Tuning a nanobody against a ribonuclease P protein

This site poses a problem of mixed chemistry. Arginines and lysines crowd around a patch of hydrophobic side chains and a strand with exposed backbone, so a binder must accommodate positive charge, cover greasy surface and satisfy hydrogen bonds within one small area. The target is the protein component of ribonuclease P from Verrucomicrobiota, and the binder is a 123-residue nanobody. All structures here are computed, and every effect comes from comparing predicted interfaces, with nothing measured.

Target sequence: MNAAPPKRLRLGRPSRLQQSRDFARVRQQGERLVLGCLIANWNKLPEGAAPKLGVVTSKKIGGAVQRNRARRLLRESFRLHQHEFVQPVEIILVARNSIAGKDFAGVEKDFLTALHRAKLLKN

Starting nanobody: QVQLQESGGGLVQAGGSLRLTCALSERISRSYDYGWFRQPPGKEREFVASLDEILDSTHYTDSVKGRFTISRDNAENTLYLQMNSLKTEDTAVYYCAARGDYSRGRGRGGYYWGQGTQVTVSS

Predicted starting complex, target first:
Amino acid sequence: MNAAPPKRLRLGRPSRLQQSRDFARVRQQGERLVLGCLIANWNKLPEGAAPKLGVVTSKKIGGAVQRNRARRLLRESFRLHQHEFVQPVEIILVARNSIAGKDFAGVEKDFLTALHRAKLLKN
Amino acid sequence: QVQLQESGGGLVQAGGSLRLTCALSERISRSYDYGWFRQPPGKEREFVASLDEILDSTHYTDSVKGRFTISRDNAENTLYLQMNSLKTEDTAVYYCAARGDYSRGRGRGGYYWGQGTQVTVSS
Repeated sequence: MNAAPPKRLRLGRPSRLQQSRDFARVRQQGERLVLGCLIANWNKLPEGAAPKLGVVTSKKIGGAVQRNRARRLLRESFRLHQHEFVQPVEIILVARNSIAGKDFAGVEKDFLTALHRAKLLKN
Repeated sequence: QVQLQESGGGLVQAGGSLRLTCALSERISRSYDYGWFRQPPGKEREFVASLDEILDSTHYTDSVKGRFTISRDNAENTLYLQMNSLKTEDTAVYYCAARGDYSRGRGRGGYYWGQGTQVTVSS
């Protein structure tokens, strides 16, 4: 039984959440999950909409190198799995301090665990 | 499970000030999201201000920027909303809100709400 078409044919980058109004909307009207090294805030979008991604880091993670690494790990996790979403989302991923101690496999595991718990991924 | 109790509302003339207080039943959590909402007469509850403990940042709806300030006192488990230069359109029931580590499928981001405090701004 097919729930929704697969997203594997979408290989491009998602649009970025850039306006403060869009960021506030996702935080206010969307859903939230804190799990492992990340926080996810998201809103579901209608079928056919392009997904949107925002990635945020706390200065508590460390200097610019550590924060840039954290952003790359979260963006890469999203990029590799964006075709696995059951429907499009606008989503903010926030790196928590514990991301500094994880390699990509650890970050990816937390990402997938969070999104599976949120019922955002095909299973 | 967190309980919230607002106080400090009342009647004030336009141009005046009020300070709203929100007592929390639990210590302020670094993983929780905290905010203030309001419900004007005959309108839906709307976002006013939020405080992100992880990012150490505040966010405000456009109509209150520069006039309202959200803050906290962790030792007293208390959130505040300082409201200056009040206008008649600020008349509303004001709600303190908290959102925990997980919220799913709930409107307005899955907040826990206080009972509200009435603010009335007369001309």

Numbering runs sequentially along each chain, without an antibody scheme. At the start, the binder's Asp33 in CDR1 and Asp52 in CDR2 form salt bridges with target Arg27. Its CDR3 runs along target residues Arg32 to Val34, making backbone hydrogen bonds. Each candidate is built from the best design so far, the incumbent, and compared with it.

The first candidate combines D33E in CDR1 with D101G in CDR3. By the model, it is far less likely to bind, and no dependable pose emerges. Binder Asp33 had paired with target Arg27, while Asp101 lay against target Val34 and hydrogen-bonded to it through the backbone. Glutamate moves the charge outward and glycine makes a backbone more flexible, so either change could be responsible.

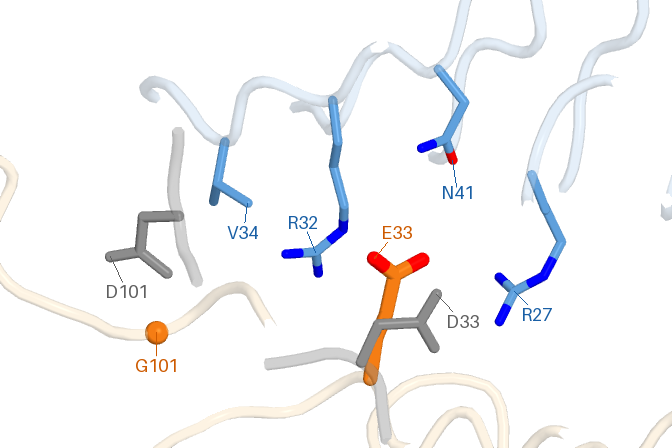
D33E and D101G overlaid on the earlier pose near target Arg27, Arg32 and Val34, with old side chains gray, new ones orange and target residues blue. These views use one predicted model apiece and draw its polar contacts as dashes; some don't hold up in repeat predictions, and the text doesn't count them.

Pairing I54V in CDR2 with Y102F in CDR3 makes predicted binding more likely. The smaller Val54 keeps the contact with target Ile39 and adds Arg96, but loses a backbone hydrogen bond to Ser58. Phe102 rests on target Leu33 as the tyrosine did, and binder Asp33 gains a salt bridge to target Arg32. The gain cannot be split between the changes, and both enter the incumbent.

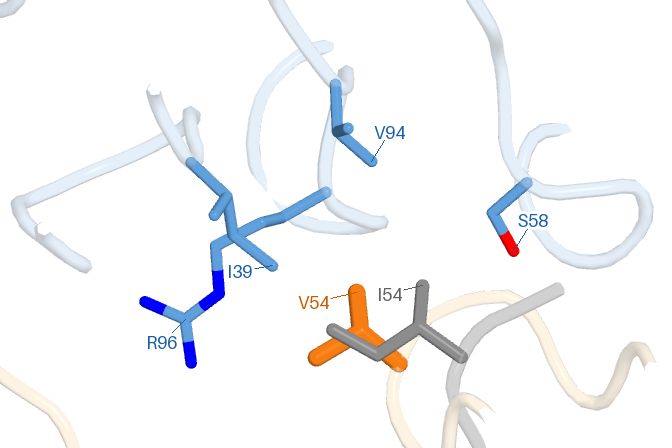
I54V beside target Ile39, Ser58, Val94 and Arg96.

With L55M in CDR2 and R99Y in CDR3, the model finds binding much less likely and cannot place the nanobody reliably. Binder Leu55 had covered target Val56, Ser58 and Val94. Binder Arg99 had hydrogen-bonded to the backbone of target Arg27 and lain against Arg32 despite their like charges. A rigid tyrosine may not reproduce that reach, though the flexible methionine could also contribute.

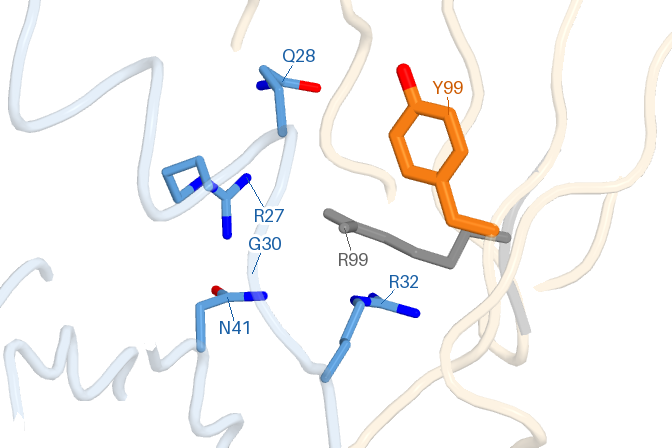
R99Y overlaid on the earlier pose near target Arg27, Gly30 and Arg32.

D33N and D52N together sharply lower the modelled chance of binding, leaving no trustworthy pose. Both binder aspartates had formed salt bridges to target Arg27, and Asp33 also to Arg32. Asparagine keeps their shape but removes their charge. Losing both charges beside these arginines may be too costly, which does not show that each is needed.

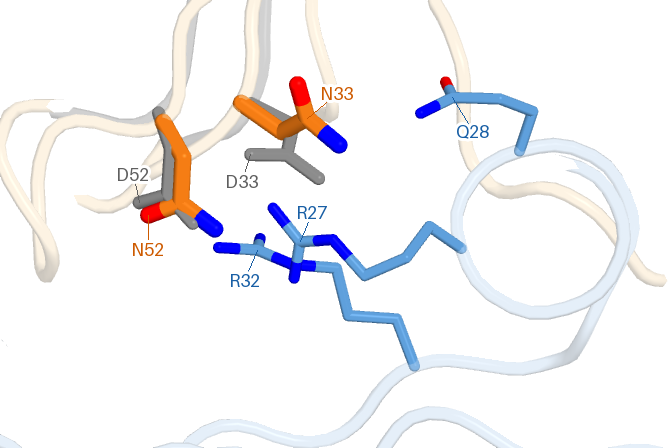
D33N and D52N overlaid on the earlier pose near target Arg27 and Arg32.

The next candidate carries D56E in CDR2 with D101T and G109V in CDR3. It is far less likely to bind in the model, which settles on no arrangement. Binder Asp56 had rested on target Lys60, Asp101 had paired with Val34, and Gly109 had grazed Gln29 and Gly30. The two branched replacements could strain CDR3, but no single cause is isolated.

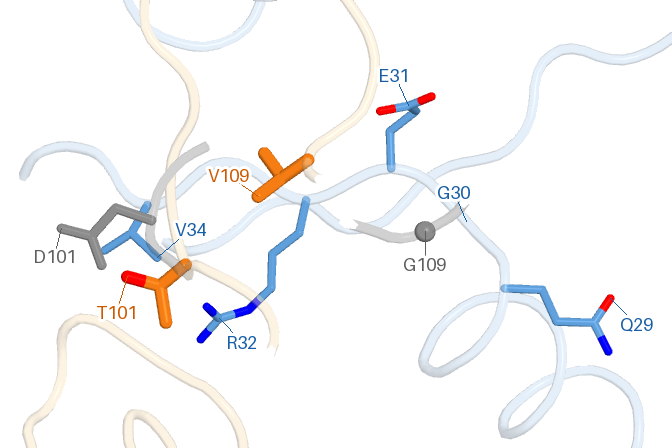
D101T and G109V overlaid on the earlier pose near target Gln29, Gly30 and Val34.

F102E and Y111F, both in CDR3, leave the predicted likelihood of binding about the same. Glu102 still lies on target Leu33, and Phe111 only brushes Gln28, as the tyrosine did. In this setting, position 102 apparently manages without a ring. The incumbent stays.

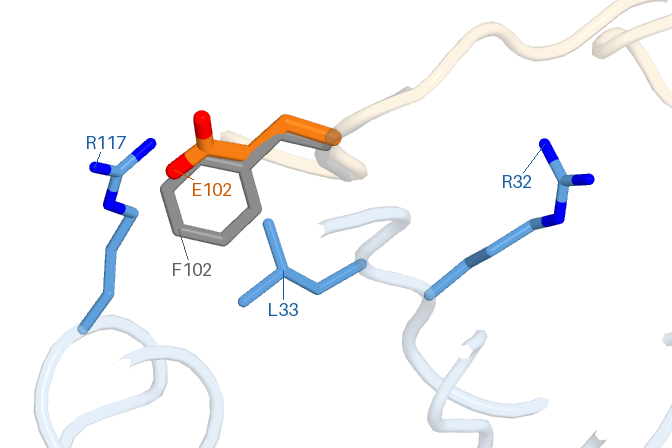
F102E beside target Arg32, Leu33 and Arg117.

Combining D52T in CDR2 with F102Y and R104P in CDR3 yields a candidate more likely to bind, by the model. Tyr102 keeps target Leu33, adds contact with Arg117 and hydrogen-bonds to that residue's backbone. Pro104 touches target Trp42, replacing an arginine that made little contact and brought positive charge to a basic surface. Thr52 gives up the salt bridge to target Arg27, which binder His59 now touches, and Asp33 loses its bridge to Arg32. Better packing may outweigh these losses, and all three changes are carried forward.

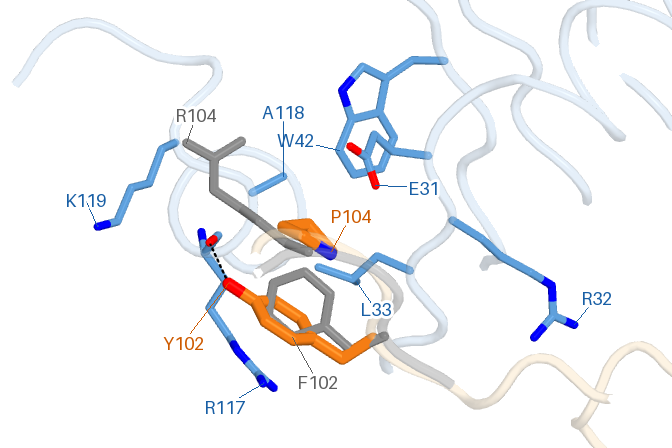
F102Y and R104P among target Leu33, Trp42, Arg117 and Lys119.

When R99K accompanies Y102L in CDR3, modelled binding becomes far less likely, with no credible pose. Binder Arg99 had hydrogen-bonded to the backbone of target Arg27 and Gly30. Lysine keeps the charge but lacks the flat, branched tip that can serve several acceptors. Leucine also cannot make the hydroxyl bond available to Tyr102, so both changes remain suspects.

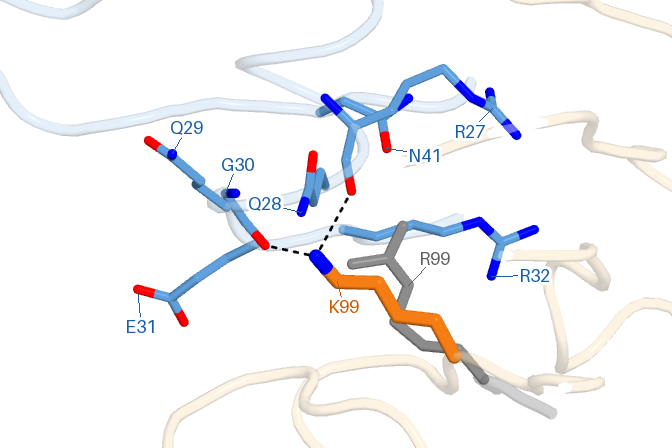
R99K near target Arg27, Gly30 and Arg32.

A candidate with D33S in CDR1 and Y111R in CDR3 is much less likely to bind, according to the model, and its placement is uncertain. Binder Asp33 had been lying against target Arg32, while Tyr111 skimmed Arg27 and Gln28. Removing a negative charge and adding a positive one near these arginines plausibly increases repulsion.

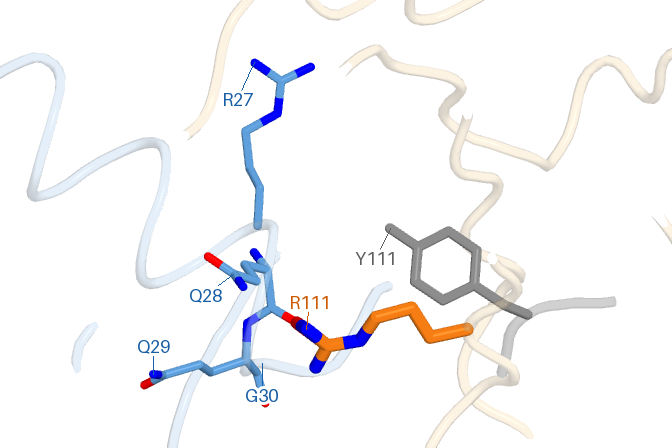
Y111R near target Arg27, Gln28 and Gln29.

For V54Q in CDR2 with Y102D in CDR3, the predicted prospect of binding drops steeply and no firm pose remains. Binder Val54 had only light contact with target Lys60, Arg96 and Asn97, which explains little. The short aspartate may fail to span target Leu33 and Arg117 as Tyr102 did. Charge alone is an unlikely reason, since glutamate was tolerated there earlier.

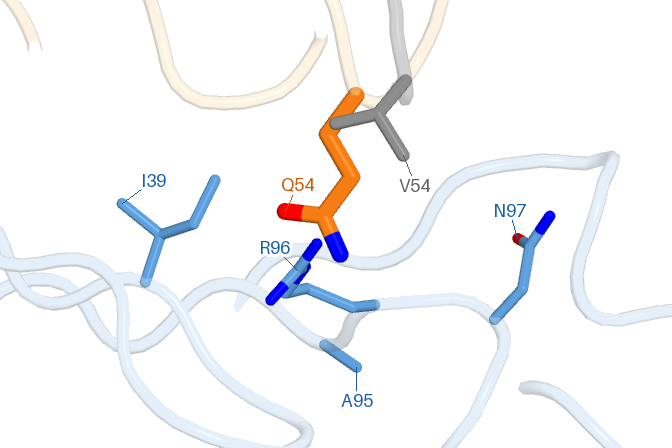
V54Q overlaid on the earlier pose near target Ile39, Arg96 and Asn97.

V54I and L55I, neighbors in CDR2, raise the likelihood of binding in the model. Ile54 turns a glancing contact with target Arg96 into a closer fit. Ile55 retains target Ile39 and Val94 and adds Ser58 and Arg96, while binder Glu53 gains a backbone hydrogen bond to target Lys60. The two isoleucines seem to fill this patch more fully, and the pair joins the incumbent.

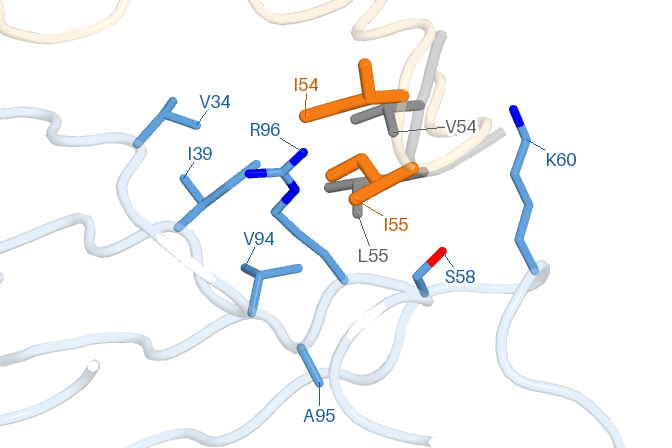
V54I and L55I among target Ile39, Ser58, Val94 and Arg96.

Bringing together T52D and I54L in CDR2 and D101G in CDR3 gives a design far less likely to bind, by the model, with no reliable pose. Binder Thr52 had hardly touched the target, and aspartate was workable there before. Suspicion therefore leans toward reshaping Ile54 against target Arg96 or loosening the backbone opposite Val34.

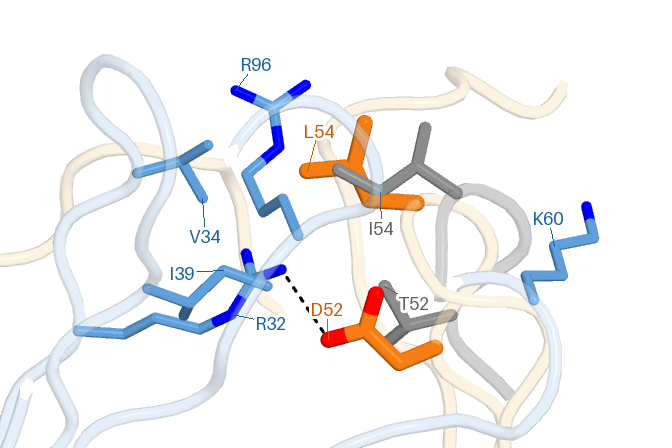
T52D and I54L near target Arg32, Ile39 and Arg96.

The model rates D33E with I54L and D101G as much less likely to bind and cannot position the binder with confidence. These changes disturb contacts with target Arg32, Arg96 and Val34, respectively, one in each CDR, so their shares cannot be separated.

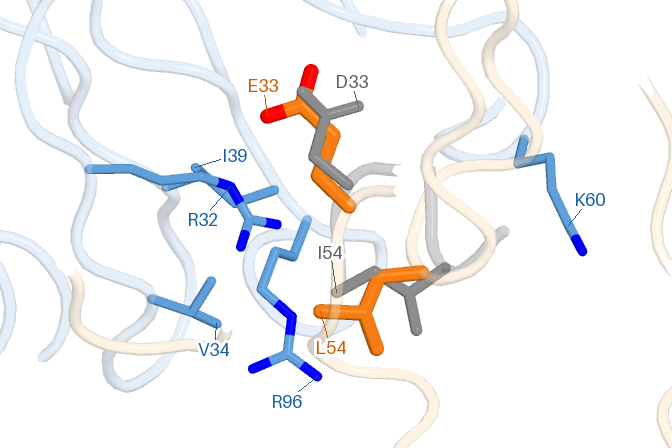
D33E and I54L near target Arg32, Ile39 and Arg96.

I55L in CDR2 and P104R in CDR3 restore two starting residues, and predicted binding becomes far less likely, without a dependable pose. Binder Ile55 had covered the patch around target Ile39 and Val94, while Pro104 by now only grazed Glu31. Both restored residues worked in earlier designs, so contacts alone do not explain this. The candidate differs from the start only by D52T, suggesting that Thr52 depends on the changes around it.

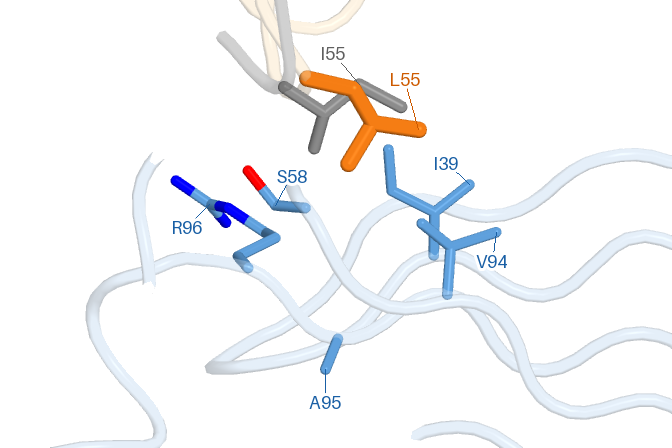
I55L overlaid on the earlier pose near target Ile39, Ser58, Val94 and Arg96.

D33E and D101G, now applied to the present incumbent, again leave binding far less likely in the model and the pose unresolved. Binder Asp33 had been resting on target Arg32 without a salt bridge, so a broken ion pair is no explanation here. A loosened backbone opposite target Val34 fits every candidate containing D101G, although that change never appears alone.

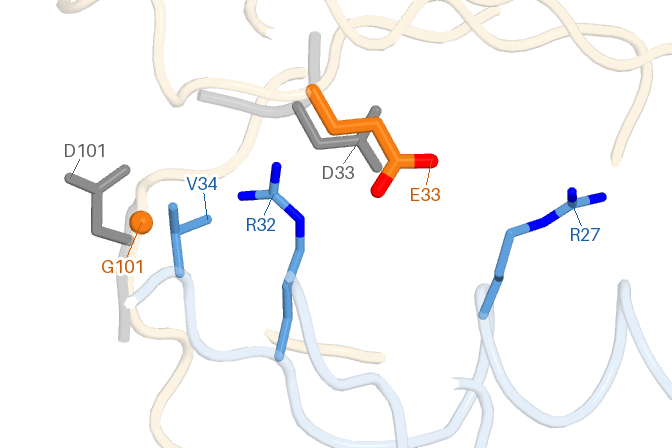
D33E and D101G near target Arg27, Arg32 and Val34.

The best design is the incumbent formed by V54I and L55I. It differs from the start by D52T, L55I and R104P, since positions 54 and 102 have returned to their original residues. By the model, it is far more likely to bind than the starting nanobody, with moderate confidence in the interface.

Final nanobody: QVQLQESGGGLVQAGGSLRLTCALSERISRSYDYGWFRQPPGKEREFVASLTEIIDSTHYTDSVKGRFTISRDNAENTLYLQMNSLKTEDTAVYYCAARGDYSPGRGRGGYYWGQGTQVTVSS

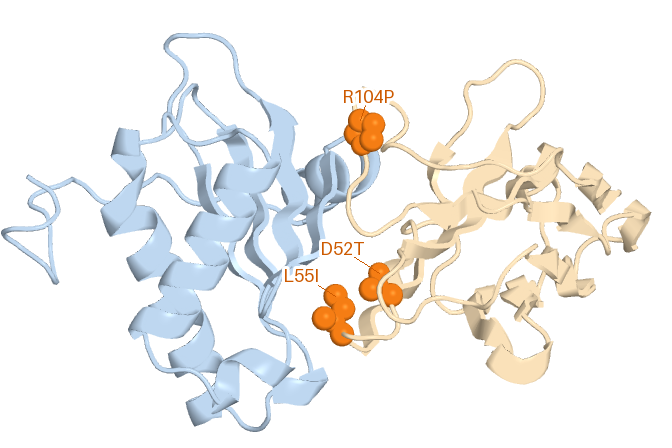
The whole final complex, with the target pale blue, the binder pale orange and side chains that differ from the start as orange spheres.

The predictions favor a binder whose CDR3 pairs backbone to backbone with target Arg32 and Val34. They favor keeping binder Arg99 for its hydrogen bonds, Asp101 opposite target Val34, and a side chain long enough to cover Leu33 at position 102, preferably tyrosine. In CDR2, isoleucines at 54 and 55 suit the patch formed by target Ile39, Ser58, Val94 and Arg96, with Thr52 and the CDR3 residue Pro104 as companions. Binder Asp33 is best kept beside target Arg32, although the final interface needs no salt bridge. The combinations to avoid are those that put glycine or threonine at 101, replace Arg99 or Asp33, or add positive charge near the target's arginines, bearing in mind that every such change was tested alongside others.